Side-chain replacements in a nanobody designed against TsaE

The target is TsaE from Ignavibacteria, a protein involved in making the tRNA modification threonylcarbamoyladenosine. The site spans helical turns and neighbouring strands, where hydrophobic side chains lie among glutamates.

Target sequence: MKIPEFEIFSNCEAETKEAAAKLSEEIEEGDIFALTGDLGAGKTTFIKAVVKSIGIDDSNSPSFALVNVYRGRKKIYHFDFYRINKVEELYDIGFDEYLSDESSVKFIEWAELFPEILPGQYYQIKFEYVNNSKRKITLKHVQN

Starting nanobody sequence: EVQLVESGGGLVQAGGSLRLSCVASGITFSNGAQAWYRQPPGNERDWVATIFDEKIRYADSVKGRFTVSRDNAKNTLYLQMNSLEPEDTATYYCWDFNSVIWGQGTLVTVSS

Computed backbone of the complex, before any changes:
């Protein structure tokens, strides 16, 4: 895995967006990111900033399916497991096929709800509440 | 420093029971998701069970035989394993999702 592990502190939404932009410079096709951490700690803000920084050019494909697809300079699949009740819902949409698509980048929110479906290798980005103005953002490599 | 320490493994006859424990230091389990995994000899690590908040999920191969619990006051995760089969032979690992930390593992051997 090419992206180095890191730990940073963010003091406001703008700094979270800046961290996302820096990560975007290092993202490659095939990369898988699991976002975990405290509610309201900046996960969605971070993903949106990454999408914007990769230069996504007009594509939005929101759906009731469990995946949002962004098409531009890179193809991004954004999953949010929060609404999933059973792992079978992921099998029904062919989640394994999305994960194996080496031409795409995947972002998975609430991945800890269904850890059994995660691949043997991925990046984990953890978002922690530190205090009212400060969050901690940590990227680690996961290998099973 | 964050550490997870598993214990309770050993040799047991088929049909028997074991209780595994995982004690955490440097983190607090009550705020996150923890899991049990196992690695059979010569095979890849398999998911066994997850606890996240009050939700507990099990692999199909262990449903009805294994029970996960968490004692937040002791910062300890448990795996109660009943009706053990030789196919349950593996090194069992504790996993904390948020800290991305594995324990060292505890070996369970089920003999026929």
């Amino acid at each position: 895995m090419k992206i180095p592990e890191f730990e940073i502190f963010s003091n406001c939404e703008a700094e979270t967006k800046e961290a996302a932009a820096k990560l975007s410079e290092e993202i490659e096709e095939g990369d898988i990111f699991a976002l975990t951490g405290d509610l309201g700690a900046g996960k969605t803000t971070f993903i949106k900033a990454v999408v914007k920084s990769i230069g996504i050019d007009d594509s939005n494909s929101p759906s009731f399916a469990l995946v949002n697809v962004y098409r531009g300079r890179k193809k991004i699949y954004h999953f949010d497991f929060y609404r999933i009740n059973k792992v079978e819902e992921l099998y029904d949409i062919g989640f394994d096929e999305y994960l194996s698509d080496e031409s795409s980048v995947k972002f998975i929110e609430w991945a800890e709800l269904f850890p059994e479906i995660l691949p043997g290798q991925y990046y984990q980005i953890k978002f922690e509440y530190v205090n009212n103005s400060k969050r901690k953002i940590t990227l680690k490599h996961v290998q099973n | 420093e964050v550490q997870l320490v598993e214990s309770g493994g050993g040799l047991v006859q088929a049909g028997g029971s074991l209780r595994l424990s995982c004690v955490a230091s440097g983190i607090t389990f009550s705020n996150g998701a923890q899991a049990w995994y196992r690695q059979p000899p010569g095979n890849e690590r398999d998911w066994v069970a997850t606890i996240f908040d009050e939700k507990i999920r099990y692999a199909d191969s262990v449903k009805g035989r294994f029970t996960v619990s968490r004692d937040n006051a002791k910062n300890t995760l448990y795996l109660q394993m009943n009706s053990l089969e030789p196919e349950d032979t593996a090194t069992y690992y504790c996993w904390d999702f948020n800290s991305v930390i594995w324990g060292q593992g505890t070996l369970v051997t089920v003999s026929s």

All structures and binding outcomes here are computed, not measured in a laboratory. Numbering is sequential along each chain and follows no antibody scheme.

At the start, the binder's CDR1 and CDR2 loops face the target stretch from Trp110 to Glu116, while CDR3 also reaches the strands bearing target Thr36, Gln124 and Val142. Each mutant is made from the running best, initially this design.

Once p.Arg57Leu is introduced into CDR2, the predicted interaction weakens. Arg57 forms a salt bridge with target Glu116, hydrogen-bonds to the Leu113 backbone and rests against Phe114. Leucine can make neither polar contact, which may be why the mutant has no reliable placement.

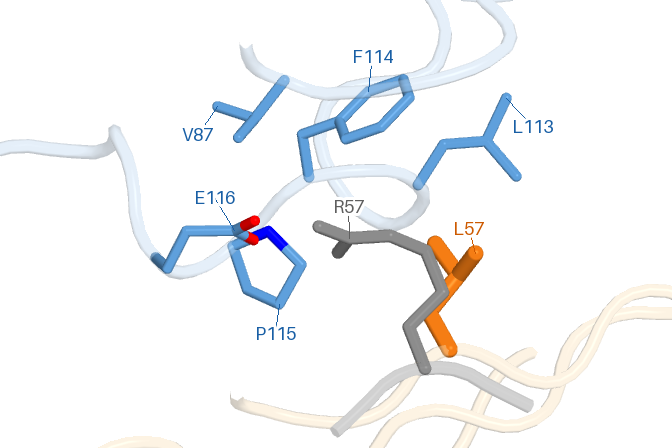
Binder p.Arg57Leu, old side chain gray and new orange, with target residues including Leu113, Phe114 and Glu116 in blue. Dashes in these pictures mark polar contacts in a single prediction; a bond that most other predictions lack is treated as absent in the text.

In the mutant pairing p.Phe52Tyr in CDR2 with p.Val100Ile in CDR3, predicted recognition of the target is poorer. Phe52 lies against target Trp110, Glu112 and Leu113, and binder Val100 against target Gln124 and Val142. Both side chains grow, but the resulting geometry is uncertain and neither can be singled out.

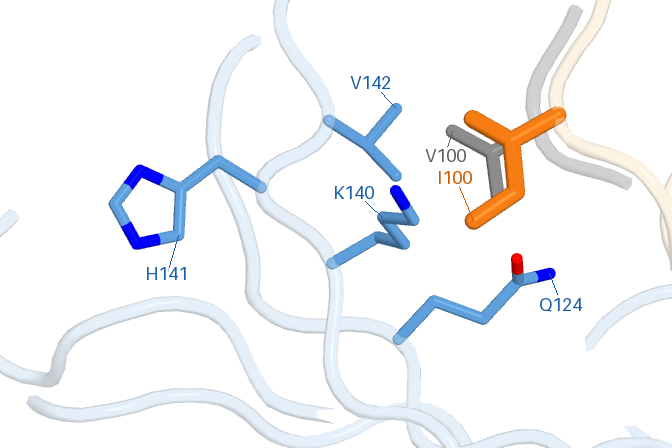
Binder p.Val100Ile beside target Gln124, Lys140 and Val142.

The mutant with p.Ala33Gly and p.Arg57Asn looks like a step backward in the prediction. Glycine removes the CDR1 methyl group beside target Glu112, and asparagine cannot form the salt bridge to target Glu116. Either loss could explain why no dependable complex emerges.

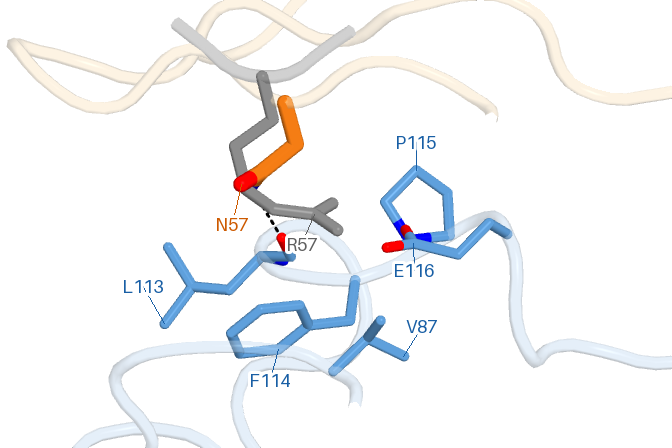
Binder p.Arg57Asn near target Leu113, Phe114 and Glu116.

With p.Asn98Phe in CDR3, the modelled hold is about as tight as before. Asn98 makes a hydrogen bond to target Thr36 and a backbone hydrogen bond to Gln124, whereas phenylalanine lies against target Thr36, Glu112 and Lys126. New packing seems to offset lost bonding, and the replacement is not kept.

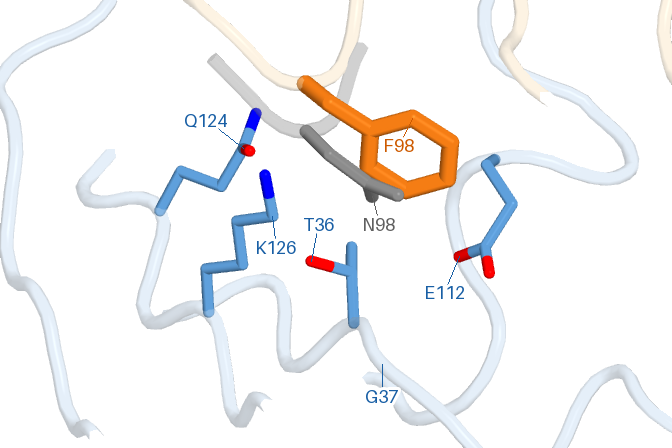
Binder p.Asn98Phe among target Thr36, Glu112, Gln124 and Lys126.

Should the binder carry p.Thr50Tyr, its affinity is expected to fall. Thr50, in CDR2, sits against target Pro115. A large ring may not fit there, though the mutant is too uncertainly positioned to show a clash.

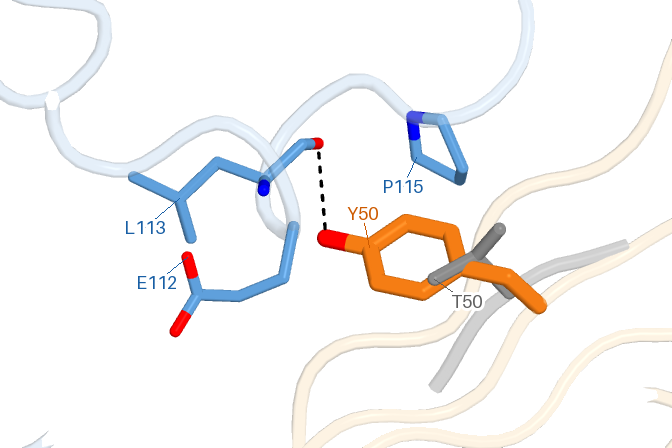
Binder p.Thr50Tyr with target Glu112, Leu113 and Pro115.

The computed affinity of the mutant with p.Arg57His and p.Ile101Phe comes out behind the running best, and its contacts are unresolved. Ile101, in CDR3, has no lasting target contact to lose. Suspicion therefore falls on histidine, shorter than arginine and mostly neutral beside target Glu116, although the effects are not separated.

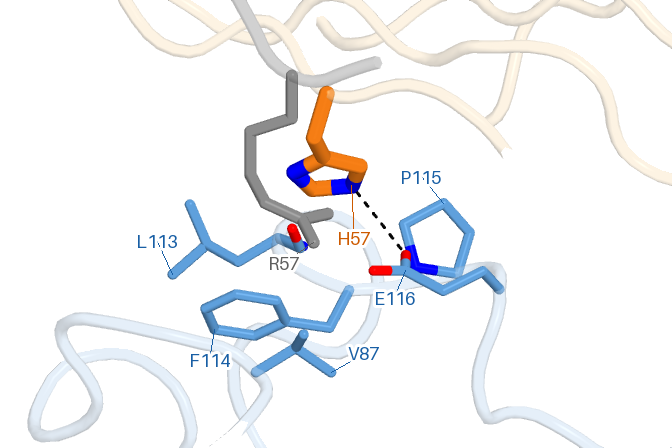
Binder p.Arg57His near target Leu113, Phe114 and Glu116.

Once p.Arg57Tyr and p.Phe97Tyr are introduced, the modelled interaction weakens. Phe97, in CDR3, nestles among target Thr36, Ala111, Glu112, Pro115 and Leu118, with a backbone hydrogen bond to Gln124. Burying a hydroxyl there could be costly, as could losing the arginine's charge, but no trustworthy structure distinguishes these possibilities.

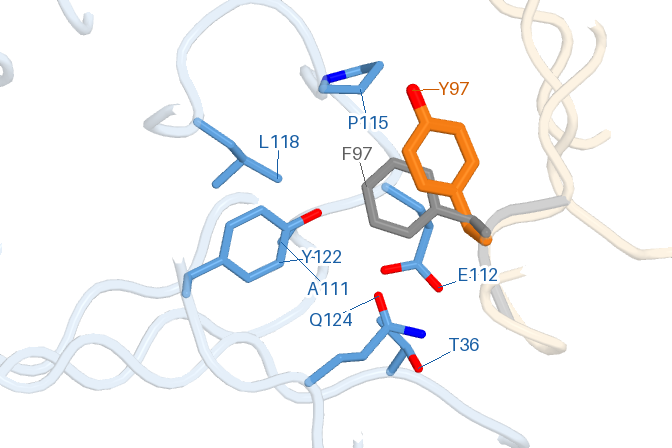
Binder p.Phe97Tyr, overlaid on the earlier design's pose, among target Ala111, Pro115 and Leu118.

In the mutant with p.Thr50Leu and p.Phe97Val, computed recognition is poorer. Both original residues touch target Pro115, and one grows while the other shrinks. The fit around the proline may suffer, but the new contacts cannot be established.

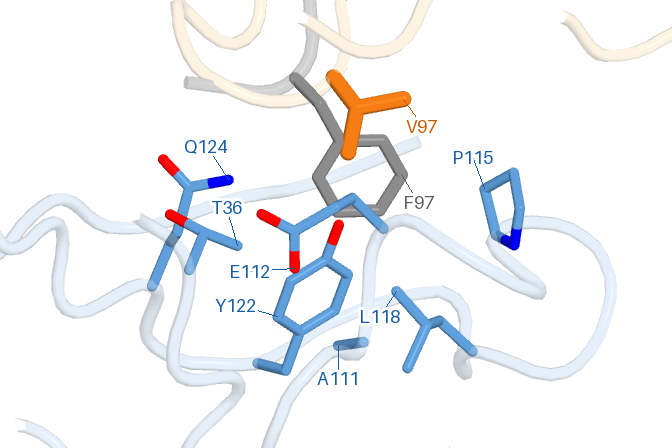
Binder p.Phe97Val among target Glu112, Pro115 and Leu118.

The mutant with p.Phe97Thr and p.Val100Tyr looks like a predicted setback. It puts a small polar group beside hydrophobic target Pro115 and Leu118, and a bulky ring near target Val142. With no settled arrangement of the chains, either replacement could be responsible.

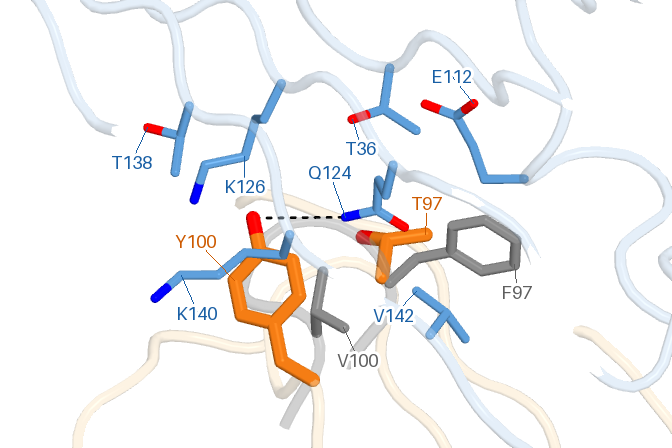
Binder p.Phe97Thr and p.Val100Tyr with target Glu112, Gln124, Lys140 and Val142.

With p.Ala33Tyr, the modelled hold is looser. The small Ala33 already touches target Glu112, so tyrosine plausibly crowds the interface, although the mutant cannot be placed with confidence.

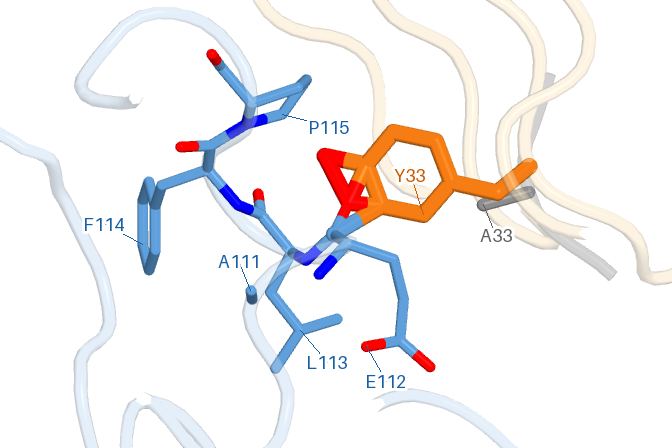
Binder p.Ala33Tyr beside target Glu112, Leu113 and Pro115.

Should the binder carry p.Phe52Tyr and p.Ser99Gly, its affinity is predicted to fall. Ser99, in CDR3, bonds to target Lys140 through its backbone. Glycine could keep that bond but may loosen the loop, while tyrosine adds a hydroxyl near target Trp110 and Leu113. The complex is too poorly defined to apportion blame.

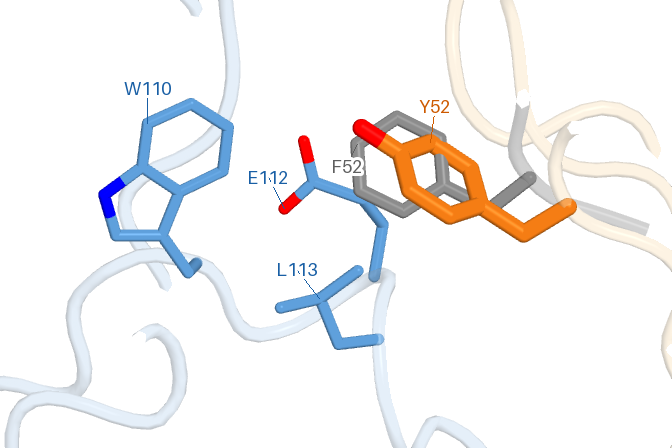
Binder p.Phe52Tyr beside target Trp110, Glu112 and Leu113.

The predicted affinity of the p.Asn98Tyr mutant comes out far ahead, and it becomes the running best. In place of asparagine's bonds to target Thr36 and Gln124, the ring lies against Thr36, Glu112 and Lys126, and the residue hydrogen-bonds to Glu112. Phenylalanine reaches the same neighbours without benefit, so the hydroxyl probably makes the difference. Elsewhere, binder Trp95 meets target Pro115, binder Val100 leaves target Gln124, and binder Asp60 approaches the like-charged target Glu88.

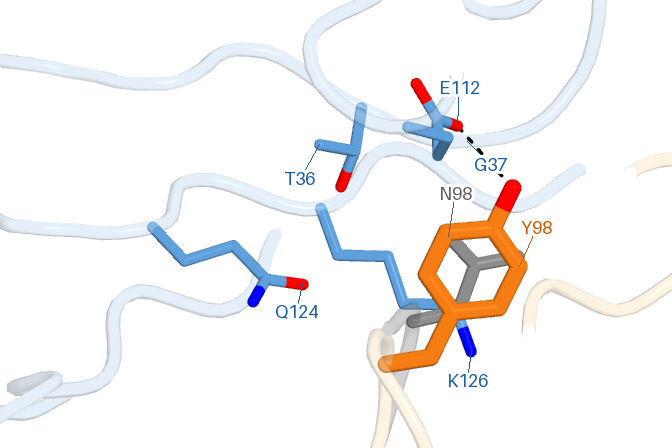
Binder p.Asn98Tyr among target Thr36, Glu112 and Lys126.

Once p.Asp53Arg and p.Phe97Ile are introduced, the computed interaction strengthens, and both are carried forward. Asp53, in CDR2, has no stable contact, while arginine just grazes target Gly37, Leu39 and Trp110. Binder Ile97 covers less than the ring does, but still meets target Glu112 and Pro115 and keeps the backbone bond to Gln124. Binder Trp95 loses its contact with target Pro115. These contacts do not readily explain the gain. Reversing a negative charge near an acidic surface may help, but neither replacement is tested alone.

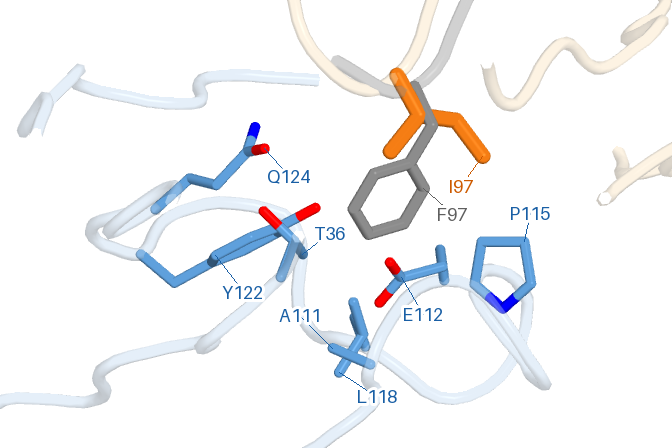
Binder p.Phe97Ile among target Glu112, Pro115 and Gln124.

In the p.Val100Leu mutant, predicted recognition is essentially unchanged. Leucine keeps valine's contacts with target Lys140 and Val142 and also reaches Gln124. The extra reach appears to be worth little, and valine stays.

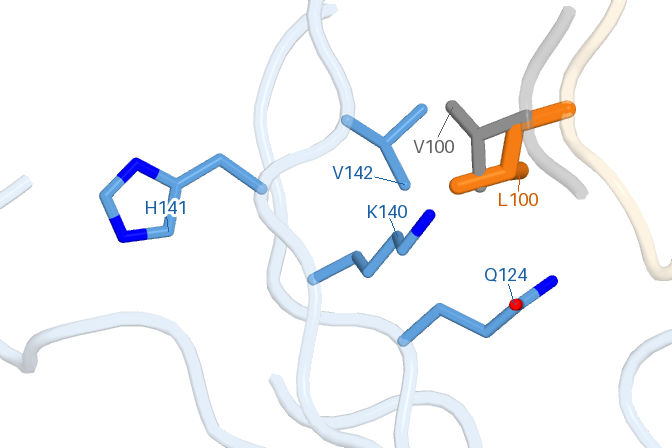
Binder p.Val100Leu beside target Gln124, Lys140 and Val142.

The p.Phe52Val mutant looks like an improvement in the prediction and becomes the running best. Valine gives up target Trp110 but still touches Glu112 and Leu113, and binder Arg53 gains a hydrogen bond to the backbone of target Gly37. The smaller side chain may give its neighbour room to settle against that loop.

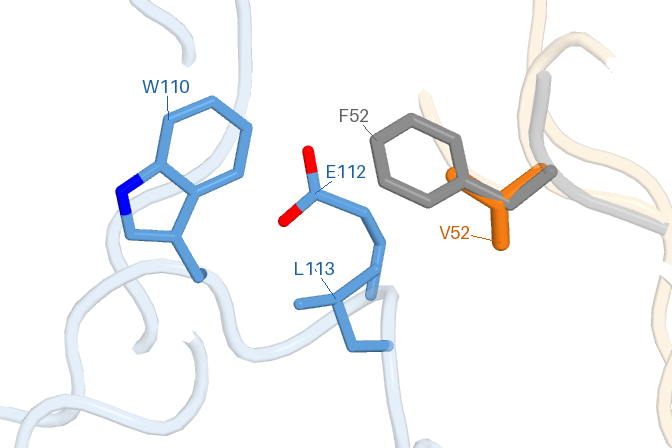
Binder p.Phe52Val beside target Trp110, Glu112 and Leu113.

With p.Arg53Lys and p.Ile97Val, the modelled hold is far looser, and neither is kept. In the running best, Arg53 bonds to target Gly37 and forms a salt bridge with Asp38, but lysine finds no lasting partner. Binder Val97 retains target Glu112 and the bond to Gln124, yet loses Pro115. Both replacements are chemically conservative, and either loss may contribute.

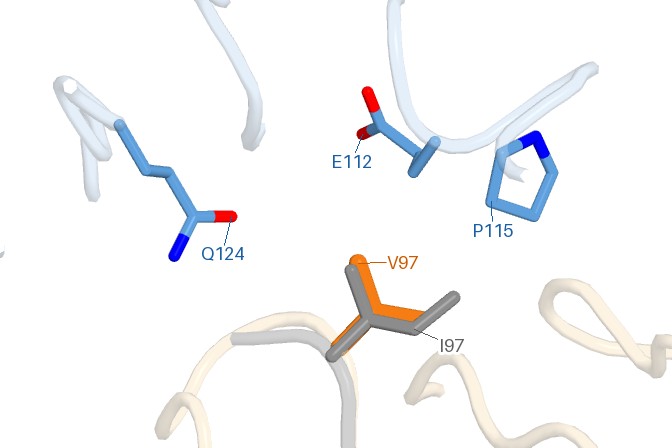
Binder p.Ile97Val with target Glu112, Pro115 and Gln124.

The best design overall carries p.Phe52Val, p.Asp53Arg, p.Phe97Ile and p.Asn98Tyr. It is predicted to bind far better than the starting nanobody, with a confidently modelled interface.

Final sequence: EVQLVESGGGLVQAGGSLRLSCVASGITFSNGAQAWYRQPPGNERDWVATIVREKIRYADSVKGRFTVSRDNAKNTLYLQMNSLEPEDTATYYCWDIYSVIWGQGTLVTVSS

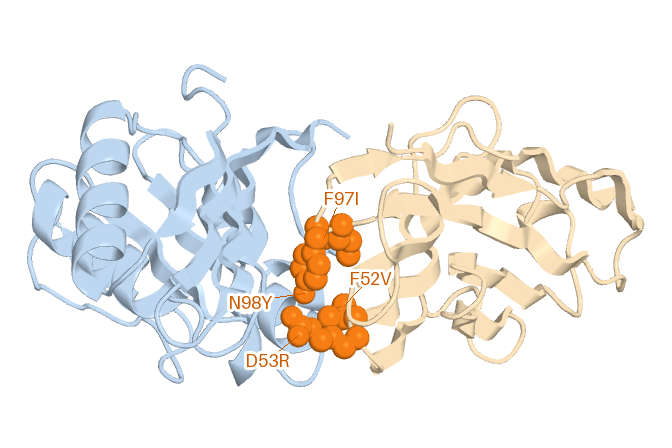
The whole final complex, target pale blue and binder pale orange, with side chains that differ from the start as orange spheres.

Against this target, the predictions favor a tyrosine at binder position 98, able both to pack and to hydrogen-bond to target Glu112. They favor arginine at 57 and apparently at 53, each pairing with a target carboxylate (Glu116 and Asp38, respectively) while bonding to nearby backbone. With Arg53 present, position 52 does better as valine than as phenylalanine. Position 97 seems to need a hydrophobic side chain that reaches target Pro115, though it is never varied alone, and position 100 accepts valine or leucine. Binder Trp47, Ser99 and Trp102 add contacts with target Glu116, Lys140 and Asn144, respectively.

The predictions disfavor replacing Arg57, putting tyrosine at the small binder positions 33 and 50, and combining lysine at 53 with valine at 97.